One tryptophan gives this target site its character: a broad aromatic surface that can pack against greasy side chains and still take part in a hydrogen bond. The target is a TetR family transcriptional regulator from Pseudomonadota; proteins of this family typically bind DNA and release it when a small molecule docks. The binder is a 63-residue minibinder.

Target sequence: MTKSTRDNLIDTMIDALQRKGLHGVGLNELLAAAEAPKGSLYHHFPGGKTELAVAAIERVGQRAEQAFTALFAHQPDPLDALSTWLQSALGQLQDSAFERGCPLAAVALESGPEDQQIRAALANAFMVIRQALQQQLQRHGYPQPQGLAALFVALYEGGLLQARVAGSSEPLKQAVTTLLDLTRQHRTEPLSP

Starting binder sequence: SSSFAGLSESDQELVRRFAEYLDNDPDGDGDDPLDVIRALGIDPDDFFGNPPLLAAFFRFFQF

Backbone model:
Amino acid sequence: MTKSTRDNLIDTMIDALQRKGLHGVGLNELLAAAEAPKGSLYHHFPGGKTELAVAAIERVGQRAEQAFTALFAHQPDPLDALSTWLQSALGQLQDSAFERGCPLAAVALESGPEDQQIRAALANAFMVIRQALQQQLQRHGYPQPQGLAALFVALYEGGLLQARVAGSSEPLKQAVTTLLDLTRQHRTEPLSP
Amino acid sequence: SSSFAGLSESDQELVRRFAEYLDNDPDGDGDDPLDVIRALGIDPDDFFGNPPLLAAFFRFFQF
């Protein structure tokens, strides 16, 4: 019942992206961490590091979408679900001694115009995340749901970036809780029957 | 991995079981949180009625 070699390579790449970014991880280092031979990498990913990075980006987007779907299904107010997500992110930052960032952001900041496959995968992953948030905000009657979703993702990413270099969760915590508090203030009076 | 503030000893054990299940996922693509909960036989009402446990669980799905 062990994880497949393909999935182990993908998960090892996700961890590497979170810690070192795309250019900070070498193939030999990745293979050693995954305890996988080089032949198995090229068997599963003939395009090498680039194809593996694309698969990792897609997996992160899928996991985030699935997680938001589960949270929204069982925490009906999307702001409560986002608060839970924030608490999870704060815990992960502390557990990693503030060494982990978002793997999507890390790759995005390093990508150049030559990284077309990677940029397409990143754009799609971010779009999927924003759309999941937008749909729930819209269902619950929040105004400007597209803008709120975009703002949440932007503040979450910027907060993670700042928290990492500050060695403190406060930039992430302050940015996101302020957004959520301001958003709640615009919905402080429930509709009467 | 690290303990979470406010988690009971039984909830900390549950987080460890989540981590173990995810490490041994036979499909390798199935990281649907509800499928993990069902596979571990966890009562959904207990899980979703416990915000500290929710936060601890969803740390494994962060982007």
């Amino acid at each position: 019942m062990t994880k497949s070699t393909r999935d182990n390579l993908i998960d090892t790449m996700i961890d590497a992206l979170q810690r070192k970014g795309l250019h900070g991880v070498g193939l030999n280092e990745l293979l050693a961490a995954a305890e996988a031979p080089k032949g198995s990498l090229y068997h599963h990913f003939p395009g090498g590091k680039t194809e593996l990075a694309v698969a990792a980006i897609e997996r992160v987007g899928q996991r985030a979408e699935q997680a938001f779907t589960a949270l929204f299904a069982h925490q009906p107010d999307p702001l409560d679900a986002l608060s839970t997500w924030l608490q999870s992110a704060l815990g992960q930052l502390q557990d990693s001694a503030f060494e982990r960032g978002c793997p999507l952001a890390a790759v995005a900041l390093e990508s150049g115009p030559e990284d077309q496959q990677i940029r397409a995968a990143l754009a799609n992953a971010f779009m999927v995340i924003r759309q999941a948030l937008q749909q729930q905000l819209q269902r619950h009657g929040y105004p400007q749901p597209q803008g709120l979703a975009a703002l949440f993702v932007a503040l979450y990413e910027g907060g993670l970036l700042q928290a990492r270099v500050a060695g403190s969760s406060e930039p992430l915590k302050q940015a996101v809780t302020t957004l959520l508090d301001l958003t709640r203030q615009h919905r402080t009076e429930p509709l009467s029957p | 991995s690290s303990s979470f503030a406010g988690l009971s000893e039984s909830d900390q054990e549950l987080v460890r079981r989540f981590a173990e299940y995810l490490d041994n996922d036979p499909d390798g693509d199935g990281d649907d949180p509800l499928d993990v909960i069902r596979a571990l036989g966890i009562d959904p009402d207990d899980f979703f009625g416990n915000p500290p446990l929710l936060a601890a669980f969803f740390r494994f799905f962060q982007f």

The tryptophan is W85. Around it on the target lie small and greasy residues (A64, A67, F68, A70, L71), with arginines R59 and R63 on one side and acids such as D7 and D95 elsewhere in the site. Both the structures and the outcomes below are computed, by predicting each complex and judging its interface; nothing here is measured. The starting binder has no placement on the target that the model is sure of, so contacts can be discussed only where a dependable pose exists. Each candidate is compared with the current lead, and its substitutions are kept only if it takes the lead.

What happens when the loop substitutions D32P and Q62V are combined with A55V in the last helix?

Result: the trio underperforms the starting design in silico, and the lead stays put. Neither version has a dependable pose, so the contacts cannot say which of the three matters.

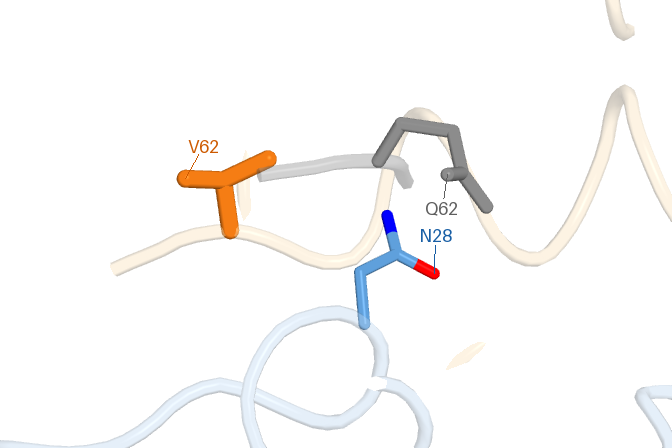
Q62V near target residue N28, with the old side chain in gray, the new one in orange and the target in blue. In every panel, a dashed line is a polar contact in that particular model; some don't hold up in repeat predictions, and the text doesn't count them.

Can the binder's final residue be a smaller greasy one, F63L?

Result: F63L is expected to hurt, and F63 stays. Leucine keeps the greasy character but loses the aromatic ring. That may matter, though without a reliable pose it remains a guess.

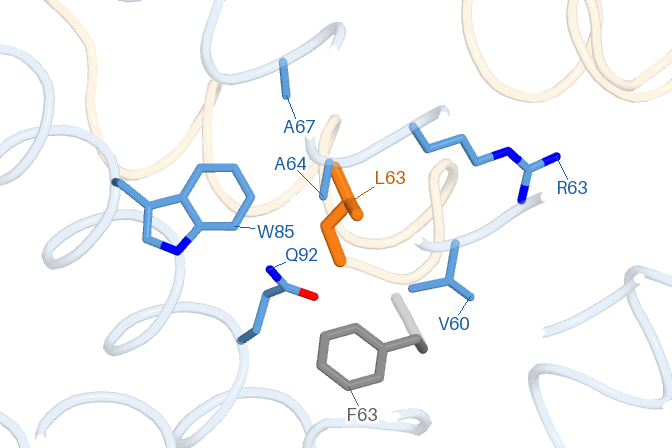
F63L with target residues V60, R63, A64, A67, W85 and Q92.

How does a negative charge fare next door, with Q62D?

Result: Q62D comes out behind in the prediction, so Q62 remains. The substitution swaps a neutral polar side chain for an acid, but no trustworthy contacts show what that charge would meet.

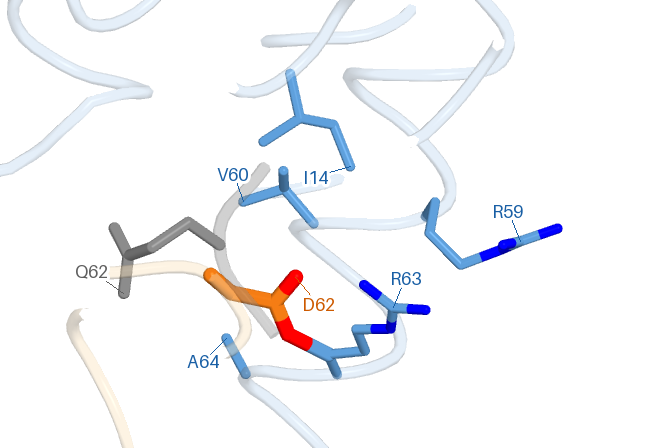
Q62D with target residues I14, R59, V60, R63 and A64.

What if three positions become more polar or charged at once: G28D in a loop, F58R in the last helix and F63H at the chain's end?

Result: predicted binding is reduced, and none of the three is carried forward. Two large greasy side chains are lost together, a plausible cost, but the model offers no firm pose to test that idea or to separate the substitutions.

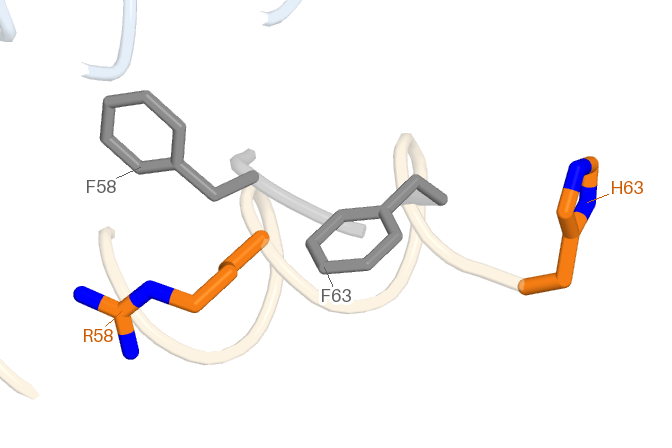
F58R and F63H, with no target residue close enough to be drawn.

The loop before the second helix is rich in acids. Does it tolerate D31A together with D32E?

Result: this candidate also falls behind the current lead. One substitution removes a charge and the other keeps it on a longer side chain; with no dependable placement, their effects cannot be told apart.

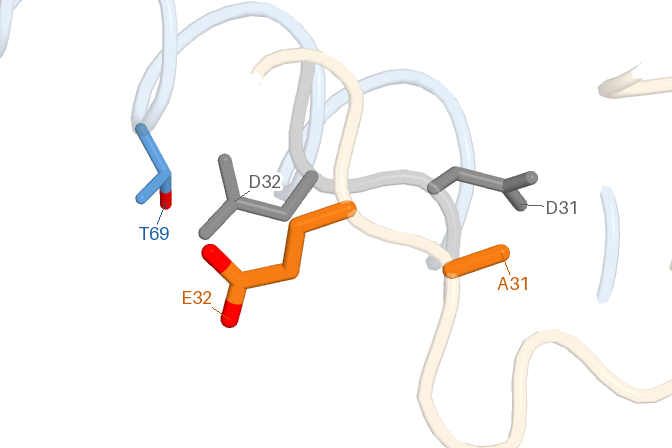
D31A and D32E with target residue T69.

Is the charge on another loop acid needed, or will its neutral look-alike do, as in D25N?

Result: D25N is expected to hurt, and D25 stays. The two side chains are nearly the same size, so charge is the main difference, but the contacts are too uncertain to explain the drop.

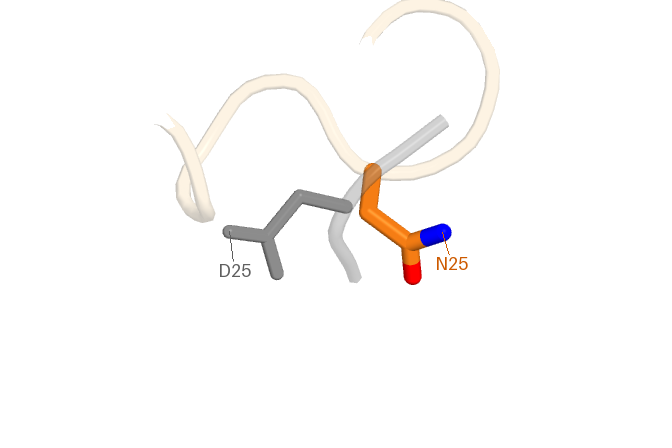
D25N, with no target residue close enough to be drawn.

What does one extra carbon do two residues along, in D27E?

Result: D27E outperforms the starting design by a wide margin in silico and becomes the current lead. The model now settles on a pose, yet E27 itself makes no lasting contact with the target. The contacts therefore leave this large gain unexplained.

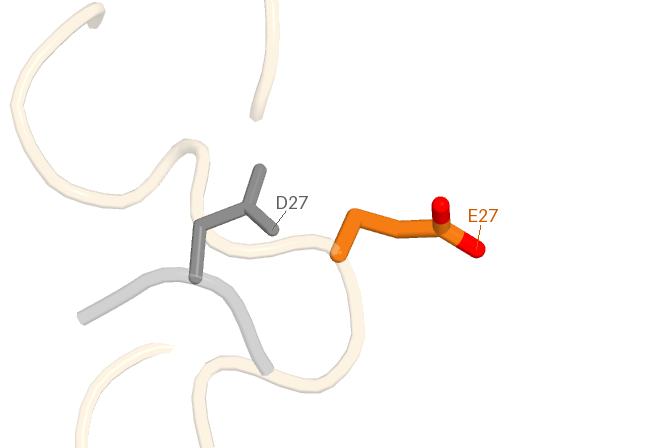
D27E, with no target residue close enough to be drawn.

In the third helix, is a larger aromatic side chain useful: F48W?

Result: F48W comes out ahead in the prediction and is carried forward. F48 packs against target residues A70 and H74; W48 keeps both and adds L71. The larger aromatic surface probably covers more of this greasy patch.

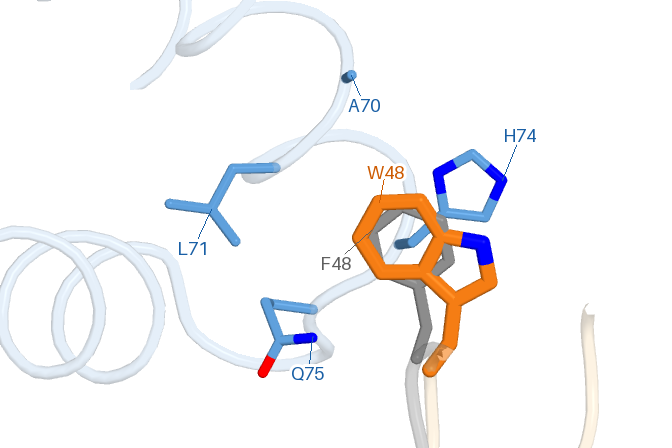
F48W with target residues A70, L71, H74 and Q75.

Can the last stretch of the binder be made more polar, with L54Q and F63N together?

Result: predicted binding is strongly reduced, and both residues revert. F63 had packed among target residues A64, F68, W85, I129, Y156 and E157, with its backbone hydrogen-bonded to Y156. N63 instead meets I14 and Q18, bonding to Q18. Q54 gains a hydrogen bond to Q75 where L54 made only slight contact, and F58 picks up A70, but Q62 loses its bond to W85. Trading a large aromatic side chain for a small polar one likely contributes, although the pair is not separated.

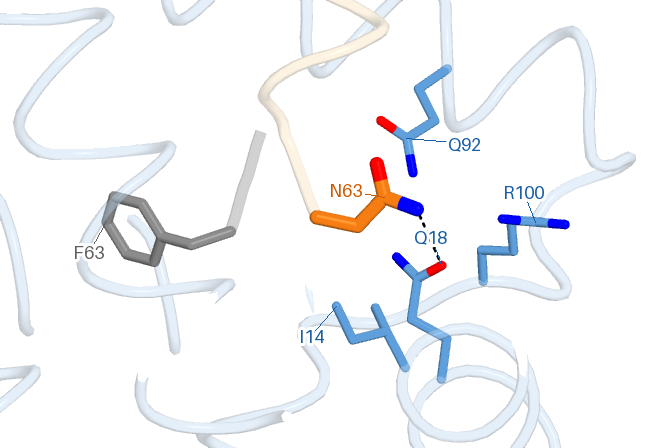
F63N with target residues I14, Q18, Q92 and R100.

Does the last helix have room for two more methyl groups at position 55, as in A55V?

Result: A55V falls far behind the current lead, so A55 stays. A55 rests against target Q87, and its backbone hydrogen-bonds to S88. With valine, the model loses its reliable pose. The bulkier side chain may not fit so close to the target.

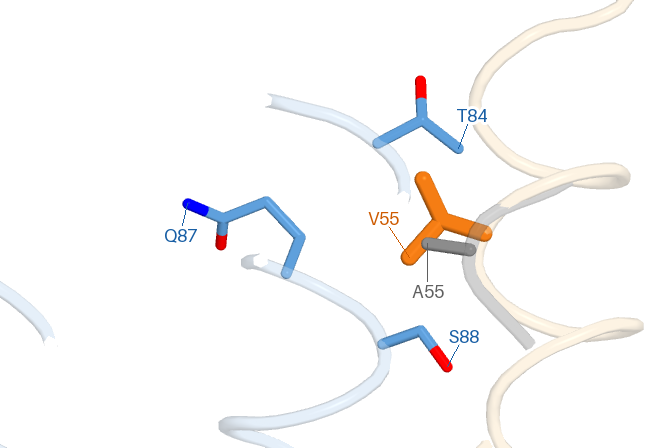
A55V with target residues T84, Q87 and S88.

How about a long, positively charged side chain beside the tryptophan, Q62R?

Result: Q62R is expected to hurt badly, and it is dropped. Q62 hydrogen-bonds to target residues W85 and Y156 and packs along W85, S88, A89 and Q92. The arginine version has no dependable pose. Its greater size and its charge both seem poorly suited to this mostly uncharged surface.

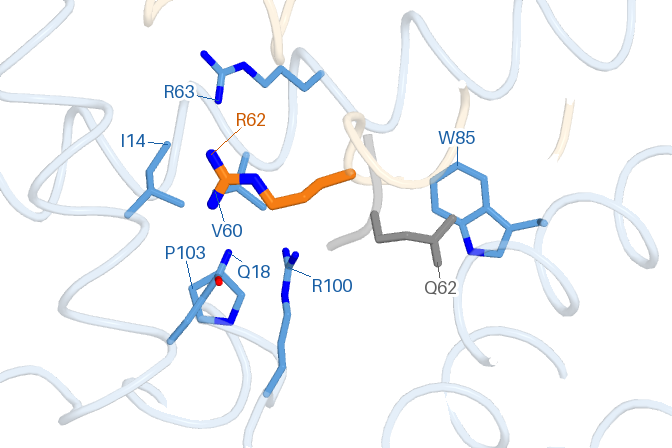
Q62R with target residues I14, Q18, V60, R63, W85, R100 and P103.

What if an acid becomes aromatic and an aromatic gains a hydroxyl: D31F with F61Y?

Result: predicted binding is essentially unchanged, so the current lead keeps D31 and F61. D31 forms salt bridges with the target's R59 and R63, while F31 only packs on R63. Y61 reaches R63 and W85 as well as the A67 that F61 already touched. Elsewhere, P33 loses A67 and Q62 loses its bond to W85. Gains and losses may roughly cancel.

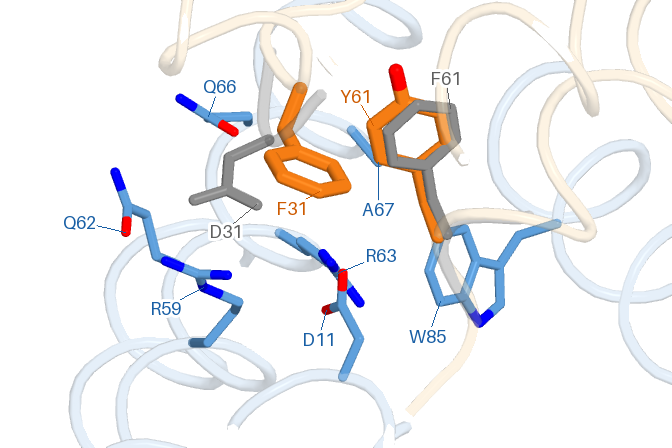
D31F and F61Y with target residues D11, R59, Q62, R63, Q66, A67 and W85.

Can the first helix give up an acid while the third swaps its tryptophan for a smaller, more polar ring, in D23Q plus W48H?

Result: the pair lands far behind in the prediction, and neither is kept. W48 had packed on A70, L71 and H74, while D23's backbone had bonded to K3. The new version has no reliable pose. Histidine offers less greasy surface to that patch, a likely part of the loss, but D23Q changes at the same time.

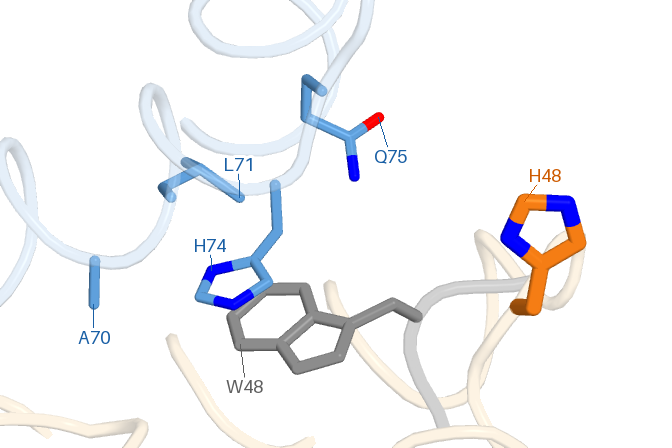
W48H with target residues A70, L71, H74 and Q75.

What follows from S2P near the start of the chain, F61Y in the last helix and Q62V beside it?

Result: this trio outperforms the current lead in silico, and all three substitutions are carried forward. V62 gives up the hydrogen bonds to W85 and Y156 but still packs on W85, S88, A89 and Q92. Y61 stays on A67, and P2 just grazes Q94 and D95. F63 also gains C102 and D32 gains Q66, while P33 loses A70. A greasy side chain seems to suit the W85 surface, though the credit belongs to the trio.

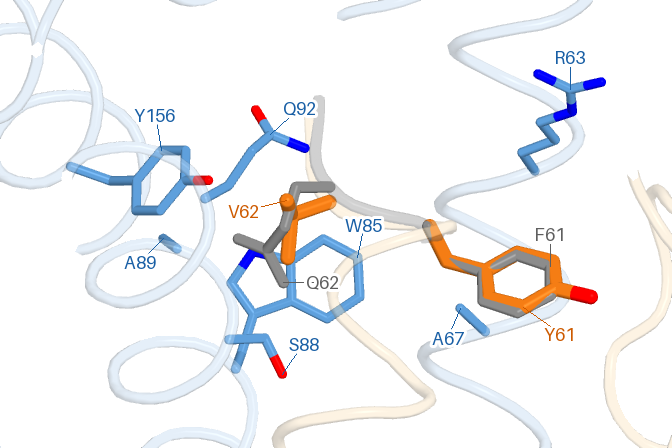
F61Y and Q62V with target residues R63, A67, W85, S88, A89, Q92 and Y156.

Can the last helix carry an acid in place of an aromatic, F58D?

Result: F58D sharply reduces predicted binding, and F58 stays. The phenylalanine packs on target residues A67 and L71; with aspartate the dependable pose disappears. A small charged side chain is probably a poor partner for two greasy ones.

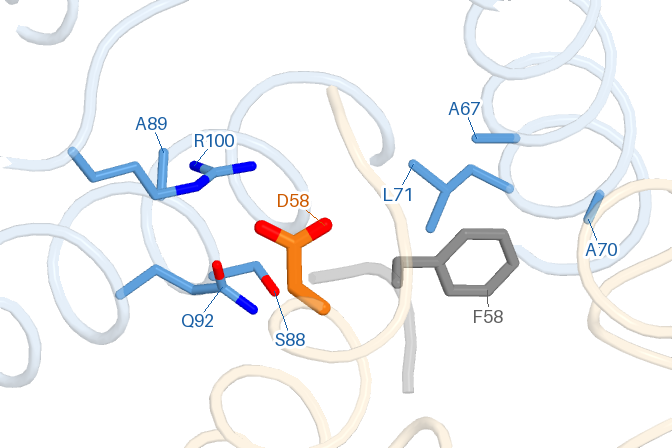
F58D with target residues A67, A70, L71, S88, A89, Q92 and R100.

What if a loop acid becomes aromatic while the third helix returns to its original phenylalanine, D25Y with W48F?

Result: the candidate is far behind the current lead, and both substitutions are discarded. D25 packs on the target's K3 but also sits near D7, another negative charge. Removing that charge does not rescue the design. W48's contacts with A70, L71 and H74 are no longer reliably predicted either, and the two effects cannot be separated.

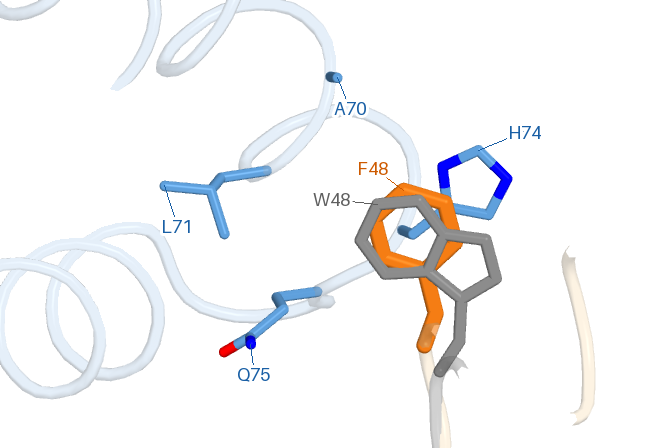
W48F with target residues A70, L71, H74 and Q75.

Does the binder gain from an acid near its start and a large aromatic in the loop before the second helix, F4D with D31W?

Result: the pair comes out ahead in the prediction, so both stay. W31 keeps D31's packing on R63 but loses the salt bridges to R59 and R63. Position 4 has no lasting contact before or after. Nearby, P26 gains backbone hydrogen bonding to S4 and E27's backbone bonds to R59, while D23 and N24 lose their bonds to K3 and D25 no longer packs there. This shift in the loop may help, but the contacts do not isolate a cause.

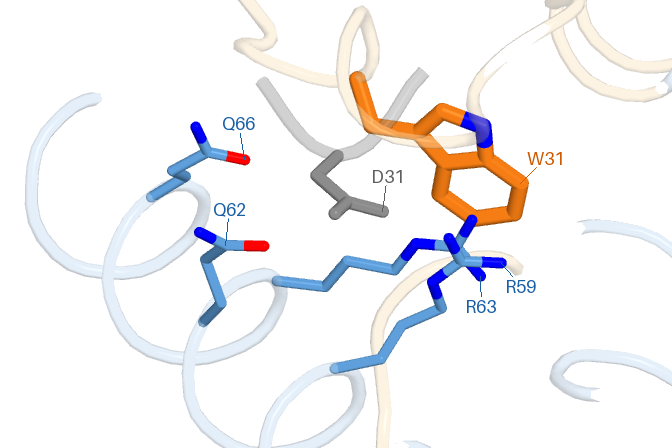
D31W with target residues R59, Q62, R63 and Q66.

Can three contact positions change together: E27M in a loop, L34G in the second helix and F58Y in the last?

Result: this candidate drops far below the current lead, and none of it is kept. Y58 actually gains, adding W85 and hydrogen bonds to the backbone of A67 and L71. But G34 loses the packing of L34 on A70 and H74, M27 loses the backbone bond to R59, P26 loses its bonding to S4, and A55 comes away from Q87. Losing leucine's greasy side chain is a likely cost, though the trio hides each share.

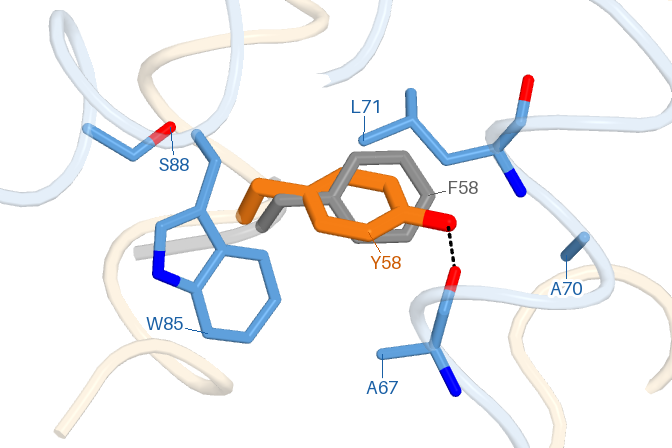
F58Y with target residues A67, A70, L71, W85 and S88.

The overall best is therefore the lead carrying S2P, F4D, D27E, D31W, F48W, F61Y and Q62V. It is predicted to be far better than the starting design, with a pose the model is confident in.

Final binder sequence: SPSDAGLSESDQELVRRFAEYLDNDPEGDGWDPLDVIRALGIDPDDFWGNPPLLAAFFRFYVF

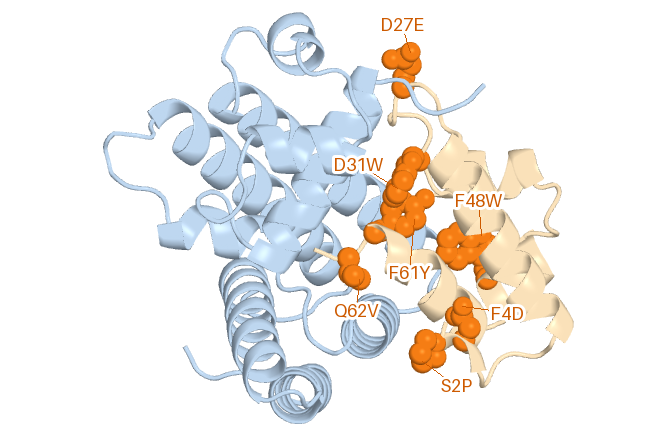
The whole final complex, with the target in pale blue, the binder in pale orange and the side chains that differ from the start as orange spheres.

What does this target want from a binder? The predictions favor a large aromatic at the chain's end: F63 sits among A64, F68, W85, C102, I129, Y156 and E157, and no replacement tried there keeps pace. Beside it, position 62 favors an uncharged side chain that can lie along W85; both charged versions fall behind, while valine's success comes only in company.

Along the A67, A70, L71 and H74 patch, the predictions favor greasy bulk. Tryptophan at 48 is supported by its own trial, and F58 by the failure of aspartate. L34 fits the same pattern, though its glycine version was tried only alongside other changes. Position 55 needs to stay small, since valine alone is costly.

Charge has its place at the edges. In the final model, the binder's own R59 forms a salt bridge with the target's D95, but no substitution tests it. At position 31, giving up salt bridges to the target's arginines for an aromatic is tolerated or better in combination, so those bridges do not look essential. Glutamate at 27 is strongly favored over aspartate, for reasons the contacts do not reveal.

What to avoid, then, is charge against the W85 surface or the greasy patch, extra bulk at 55, and the loss of large side chains at 48, 58 and 63.